Client: The target is LafD from Vibrio: MESSPKVTSALLKRLTTCIEQATEQQNWDALKQLDMTMGNILRSHPNCLTERALRPDIEQLKLVHRKAFCALKKAACELEKKLENMQSEQERAQAYQLAMTMEY

The starting nanobody, numbered sequentially along its chain, is: QVQLQESGGGLVQPGGSLRLSCAASGFTIKYMNMGWFRQAPGKEREFVAASISLYDSTNYADSVKGRFTISTDNAKNTVYLQMNSLNSGDTAVYYCAAQPAFSIFLRSPSSYQYWGQGTQVTVSS

A model of the two together, with the target as the first chain:
Amino acid sequence: MESSPKVTSALLKRLTTCIEQATEQQNWDALKQLDMTMGNILRSHPNCLTERALRPDIEQLKLVHRKAFCALKKAACELEKKLENMQSEQERAQAYQLAMTMEY
Amino acid sequence: QVQLQESGGGLVQPGGSLRLSCAASGFTIKYMNMGWFRQAPGKEREFVAASISLYDSTNYADSVKGRFTISTDNAKNTVYLQMNSLNSGDTAVYYCAAQPAFSIFLRSPSSYQYWGQGTQVTVSS
């Protein structure tokens, strides 16, 4: 059965849950993949943001999206402080690799 | 045919101001986060500012906060960057970019799908 071209309440609820879980786990790679998925949805179906039937789901998605953004920013800031206190080049290199994950 | 076209760059003295414009065609900026990036010679492209469509809000790099203002005009499908109190560290090619509105990775160049050609801003006395 073909369902890929339509944005549904079920899809938005699933995305909301996945974003929430990835944020709690600080799984920035998963958030990056979810970000790409949402980008594809918006390019294909931009009017889903204003569709009346989807309004409650969109508002919930906005909430978890804002939480994810704040969590990413906080984590990146904390890592930046750690980098300032590191004395080892090896520790700094490892921390920079993690920080790059948080920015892409 | 998606296009982003920057304009308004030029030569300006320290302390001066410039206003950059970026006209979009082939898509509607209403459903996008619009961003500005810059690249100085020999450096990597760095984040400057983004307009966050979902919240009608903005995000700025620390180095430009309080001096630069991003804004959008959906009727003209255009994003702007007002740059005040310019100094030599602001000399760069400035790029306009677009990403989908739900993206949380505002500061990463790789998360932006559409890019302009850039406009040169030079701050010198």

Consultant: Every structure and binding outcome here is computed, and none is measured.

Client: The first round puts tyrosine in place of the binder's Met32 and asparagine in place of Ser103. What happens?

Consultant: The start has no reliable pose, so the old contacts are unknown. The pair ranks better and becomes the working design. Tyr32 in CDR1 grazes target Arg43, while Asn103 in CDR3 hydrogen-bonds to target Asp35 and, through its backbone, His65. These bonds may anchor the loop, though neither swap is tested alone.

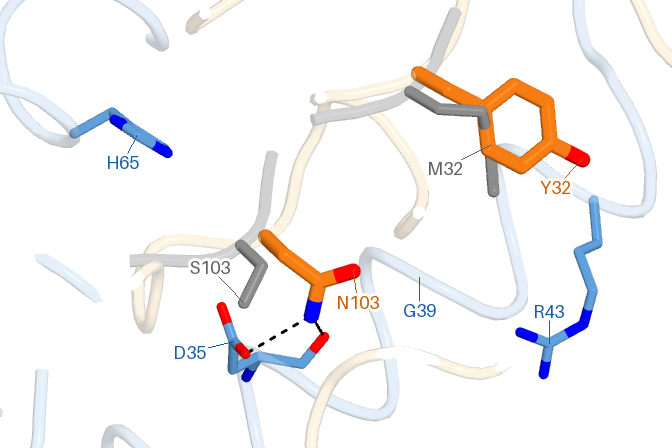
Tyr32 and Asn103 near target Asp35, Arg43 and His65, with old side chains gray, new ones orange and target residues blue. Throughout, dashed lines are the polar contacts of just the one model drawn; a bond that most other predictions lack is treated as absent in the text.

Client: What about arginine in place of Tyr55 and glycine in place of Ser108?

Consultant: Tyr55 in CDR2 hydrogen-bonds to target His65 and rests against it and Arg66; Ser108 in CDR3 touches target Glu103. Predicted affinity decreases, and no dependable pose emerges. Arginine beside Arg66 may be repelled, but glycine could also loosen its loop.

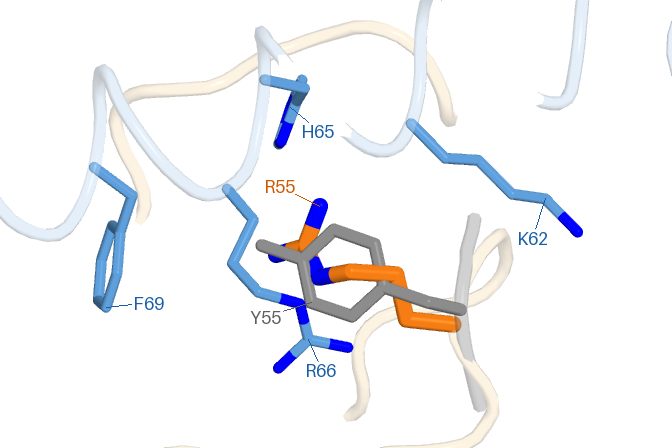
Arginine in place of Tyr55, overlaid on the earlier pose, near target His65 and Arg66.

Client: And isoleucine in place of Leu54, with glutamine in place of Phe105?

Consultant: Leu54 lies against target Lys62 and His65. Phe105 nestles among target Leu31, Lys32, Asp35, Leu72 and residues 102 to 104. This ranks far worse, with no trustworthy pose. Polar glutamine probably replaces the buried ring poorly, although isoleucine may share the blame.

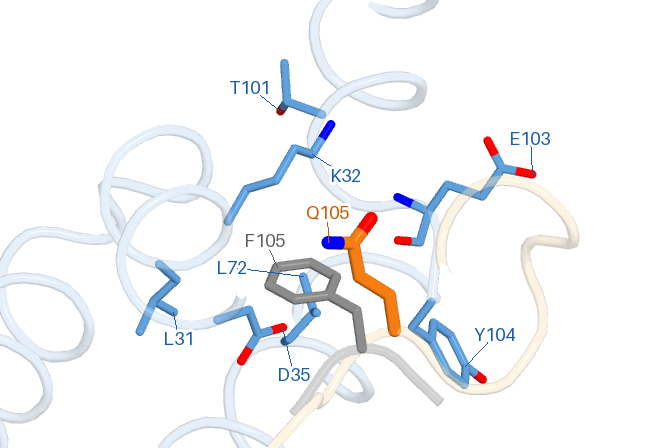
Glutamine in place of Phe105, near target Leu31, Lys32, Asp35 and Leu72.

Client: Glycine in place of Ala101?

Consultant: This CDR3 alanine brushes target Leu42 and His65. The predicted effect is negative. Glycine keeps only the light touch on Leu42, and losing the methyl group may leave the loop too flexible.

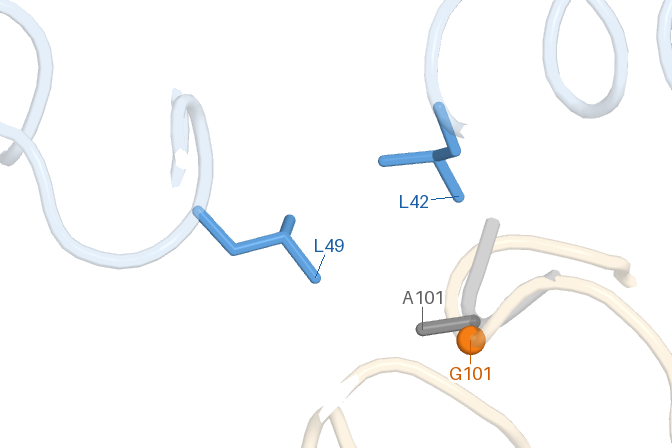
Glycine in place of Ala101, near target Leu42 and Leu49.

Client: How does arginine in place of Leu106 fare?

Consultant: Leu106 leans on target Phe69 and shares a backbone hydrogen bond with target Tyr104. Predicted affinity is essentially unchanged, so leucine stays. Arginine still reaches Phe69, perhaps through its hydrocarbon stem. The backbone bond and Asn103's bonds to Asp35 disappear at no evident cost.

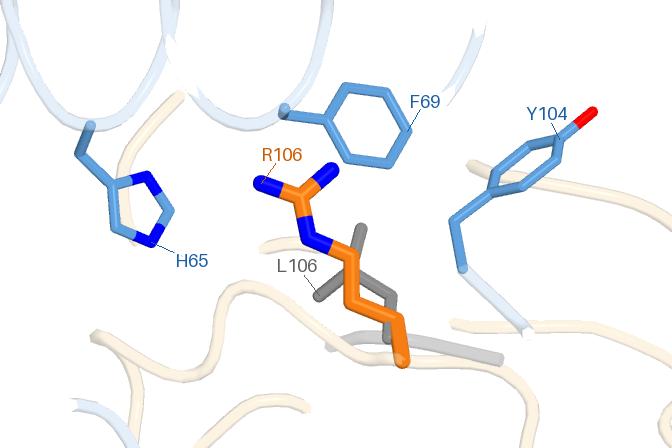
Arginine in place of Leu106, near target Phe69 and Tyr104.

Client: What of valine in place of Ile104?

Consultant: Ile104 contacts target Leu31, Met38, His65 and Phe69, and its backbone hydrogen-bonds to Asp35. Valine is predicted to bind better and joins the working design. It keeps the backbone bond and settles against His65, Ala68 and Phe69. The smaller side chain may fit more comfortably, even though binder Phe102 loses target Ile58 and Asn103 loses its bonds to Asp35.

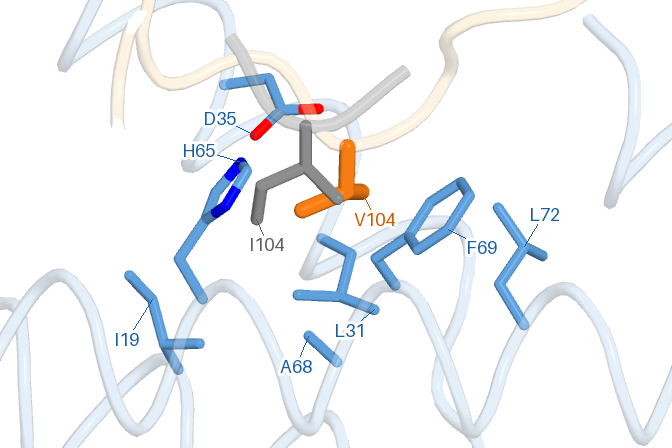
Valine in place of Ile104, near target Asp35, His65, Ala68 and Phe69.

Client: Now arginine in place of Val104 and asparagine in place of Ser110?

Consultant: Val104 occupies that niche beside target Ala68 and Phe69, while Ser110 has no lasting target contact. The pair is predicted to diminish binding sharply, and the pose becomes uncertain. A long, charged side chain in a tight nonpolar space is the likelier cause.

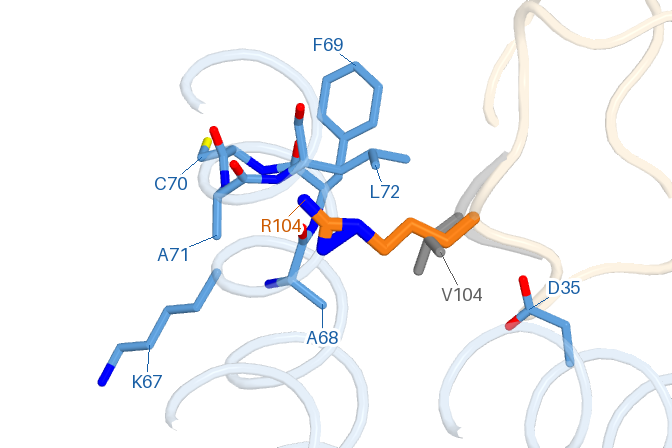
Arginine in place of Val104, overlaid on the earlier pose, near target Asp35, Ala68 and Phe69.

Client: Tyrosine in place of Phe105, plus tryptophan in place of Ser108?

Consultant: Phe105 sits among target Leu31, Lys32, Asp35, Leu72 and Met102, and Ser108 meets target Glu103. The variant ranks far worse. Tyr105 hydrogen-bonds to the backbone of target Trp28 but loses Leu31 and Met102; Trp108 still meets Glu103. The hydroxyl may displace the ring, or tryptophan may be too bulky.

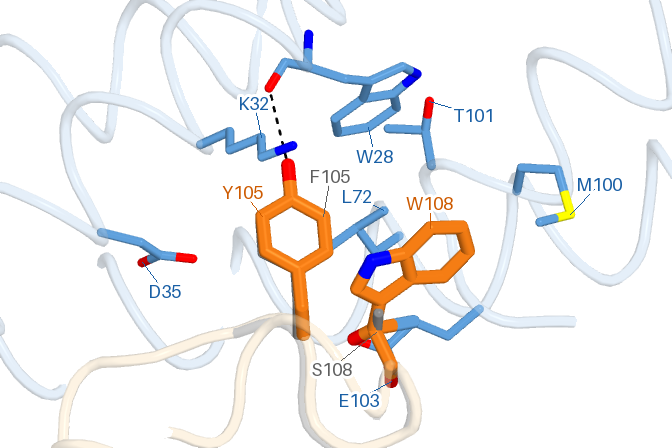
Tyr105 and Trp108, near target Trp28, Lys32, Leu72 and Glu103.

Client: What does histidine in place of Tyr31 do?

Consultant: Tyr31 in CDR1 covers target Pro46 and Leu49. Predicted affinity decreases. Histidine retains only Leu49, suggesting that a smaller, more polar ring covers this nonpolar patch less well.

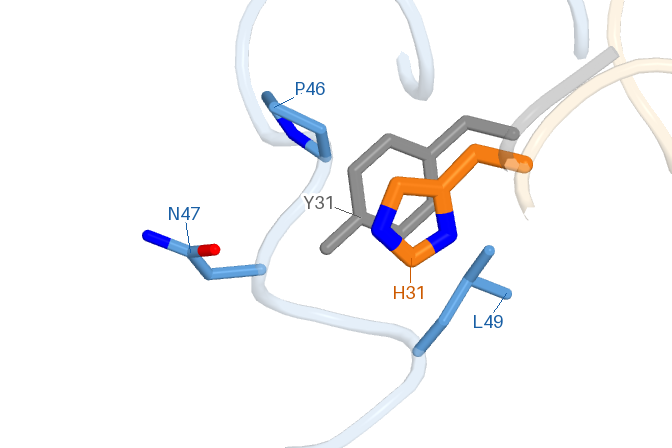
Histidine in place of Tyr31, near target Pro46 and Leu49.

Client: How about tyrosine in place of Ile52 and valine in place of Leu106?

Consultant: Ile52 in CDR2 makes no consistent target contact, and Leu106 touches target Phe69. Together they are predicted to boost binding, and both are kept. Tyr52 and binder Ser57 now meet Phe69, Val106 skims target Tyr104, and Phe105 trades target Met102 for Tyr104. Leu54 and Asn103 lose their links to His65. Aromatic packing on Phe69 may explain the gain, but the swaps' shares are unknown.

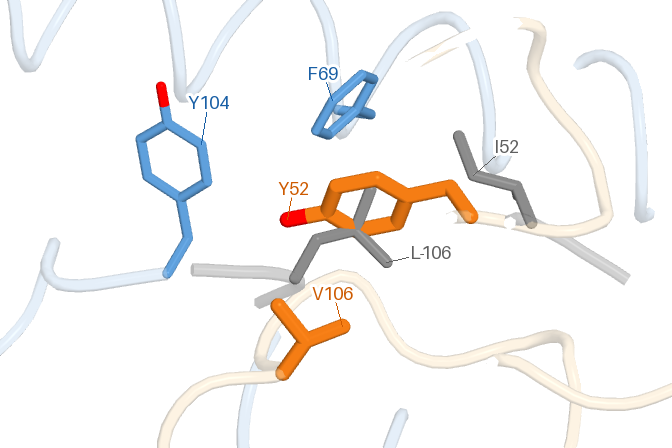
Tyr52 and Val106, near target Phe69 and Tyr104.

Client: Glycine in place of Leu54 and lysine in place of Arg107?

Consultant: Leu54 rests on target Lys62. Arg107 forms a salt bridge with target Glu103 and hydrogen-bonds to the backbone of Tyr104. Predicted affinity decreases steeply, with no reliable pose. Lysine keeps the charge but lacks arginine's broad bonding group, and glycine removes a packing side chain. Either could matter.

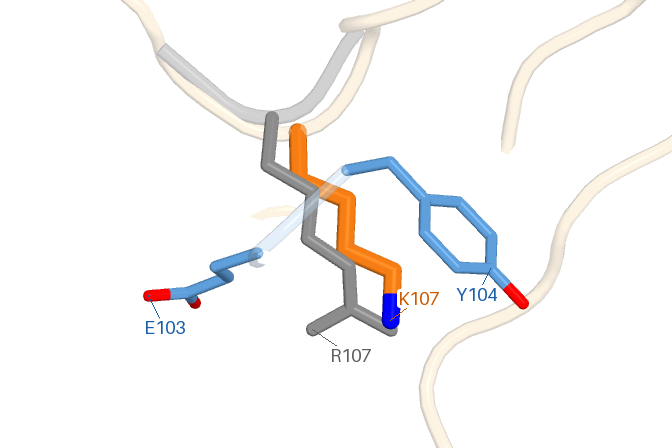
Lysine in place of Arg107, near target Glu103 and Tyr104.

Client: And leucine in place of Ser57?

Consultant: Ser57 in CDR2 sits against target Phe69. The predicted effect is positive, so the working design takes leucine. It lightly touches target Arg66, Phe69 and Lys73, while binder Pro100 gains target Arg43 and Val104 loses target Leu31. Extra nonpolar cover may help, though such faint contacts explain little.

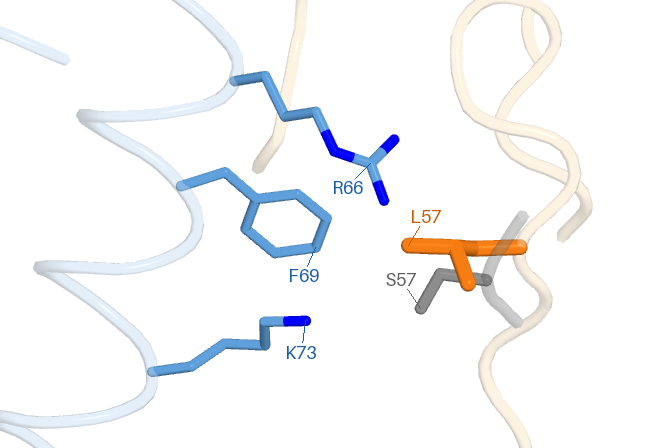
Leucine in place of Ser57, near target Arg66, Phe69 and Lys73.

Client: What about arginine in place of Tyr55 by itself?

Consultant: Tyr55 now lies against target His65, Arg66 and Phe69, hydrogen-bonding to His65 and the backbone of Arg66. The swap ranks far worse and leaves no credible pose. Here arginine alone is responsible, probably by removing the ring and bringing like charges together.

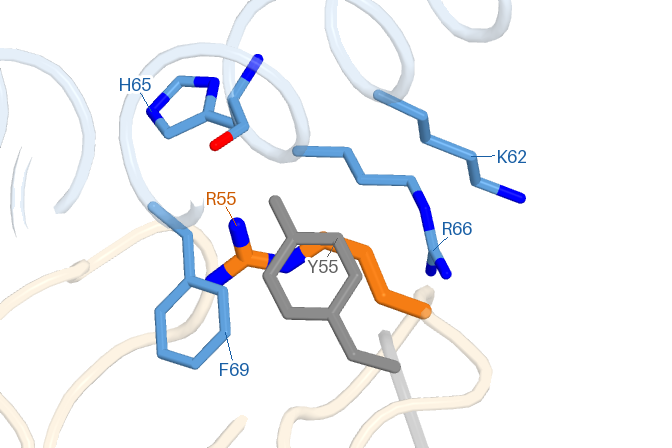
Arginine in place of Tyr55, near target Lys62, His65, Arg66 and Phe69.

Client: Tryptophan in place of Leu54, with histidine in place of Asn103?

Consultant: Leu54 touches target Lys62, and Asn103 touches target Asp35. The pair is predicted to bind far worse. Trp54 keeps Lys62, and His103 hydrogen-bonds to Asp35 and reaches Gly39. Binder Phe102 and Leu57 gain contacts, but Tyr55 loses target Phe69 and Pro100 loses Gly39. The larger side chains may shift both loops, though the contacts don't clearly explain so large a drop.

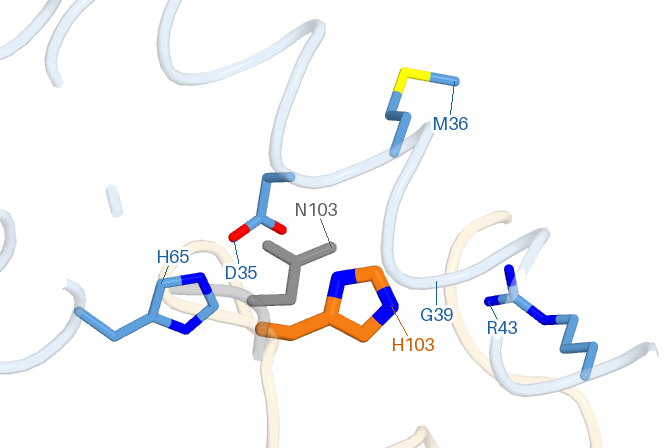
Histidine in place of Asn103, near target Asp35, Gly39 and His65.

Client: Histidine in place of Leu54?

Consultant: Again the old contact is target Lys62. Predicted affinity decreases greatly. The nanobody adopts a different pose, with His54 hydrogen-bonding to target Asp35. Leucine's shape and nonpolar surface may help hold the earlier arrangement, which fits every other replacement here, although those come paired.

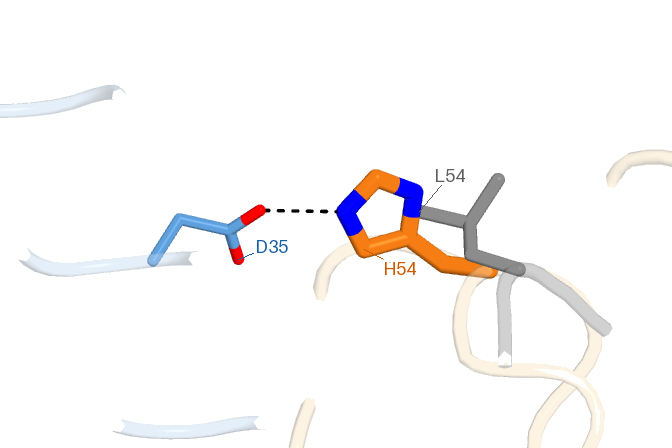
Histidine in place of Leu54, near target Asp35, with the old binder overlaid on the new pose.

Client: Histidine in place of Tyr55 and phenylalanine in place of Leu57?

Consultant: Tyr55 spans target His65, Arg66 and Phe69, while Leu57 grazes Arg66, Phe69 and Lys73. This ranks far worse. His55 keeps the His65 bond but loses Phe69 and the bond to Arg66's backbone. Phe57 presses against target Arg66, Phe69 and Cys70, and Pro100 loses Arg43. Histidine may be too short, or phenylalanine may crowd it.

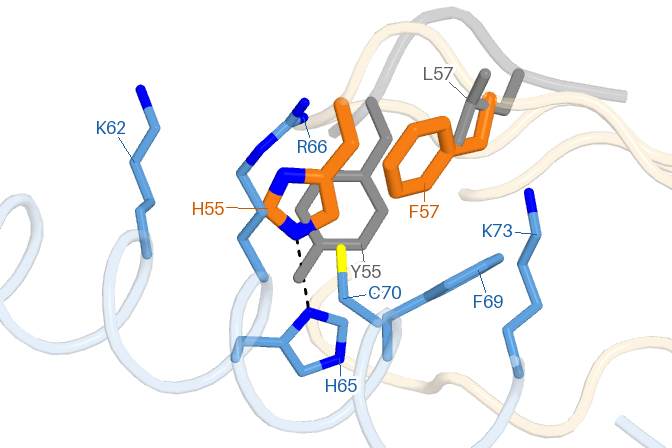
His55 and Phe57, near target His65, Arg66, Phe69 and Cys70.

Client: Which design is best overall, and what does LafD want?

Consultant: The working design carrying Tyr32, Tyr52, Leu57, Asn103, Val104 and Val106 ranks far better than the start and has a confidently predicted interface: QVQLQESGGGLVQPGGSLRLSCAASGFTIKYYNMGWFRQAPGKEREFVAASYSLYDLTNYADSVKGRFTISTDNAKNTVYLQMNSLNSGDTAVYYCAAQPAFNVFVRSPSSYQYWGQGTQVTVSS

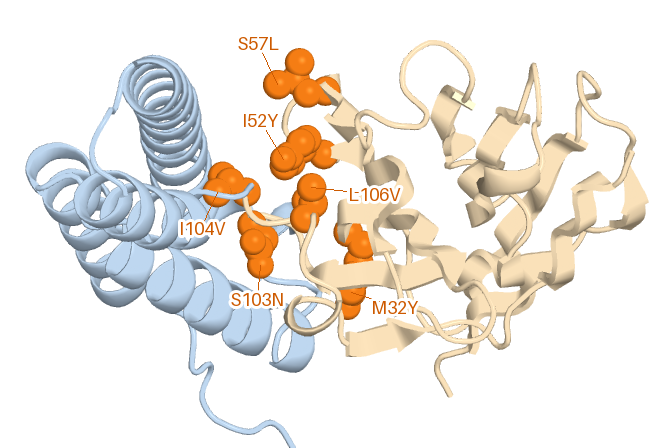
The final complex, with the target pale blue, the binder pale orange and side chains that differ from the start as orange spheres.

Consultant: The predictions favor nonpolar and aromatic side chains against LafD's helices, supported by hydrogen bonds. In CDR3, Pro100 and Phe102 cover the surface around target Met38, Leu42 and Leu49, though neither is varied. Between them, alanine is preferred to glycine. Asn103 lies against target Asp35, compact Val104 fits beside Phe69, Phe105 fills the space by Leu31 and Leu72, and Arg107 engages target Glu103 and Tyr104.

In CDR2, they favor leucine at 54 against target Lys62, tyrosine at 55 for both ring and hydroxyl, and Tyr52 and Leu57 around Phe69. In CDR1, tyrosine at 31 suits target Leu49. Position 106 appears more tolerant.

Avoid arginine at 55 and histidine at 31 or 54. Paired swaps also caution against charge at 104, polar groups at 105 and lysine at 107. A new hydrogen bond does not guarantee better predicted binding, especially when existing packing is lost.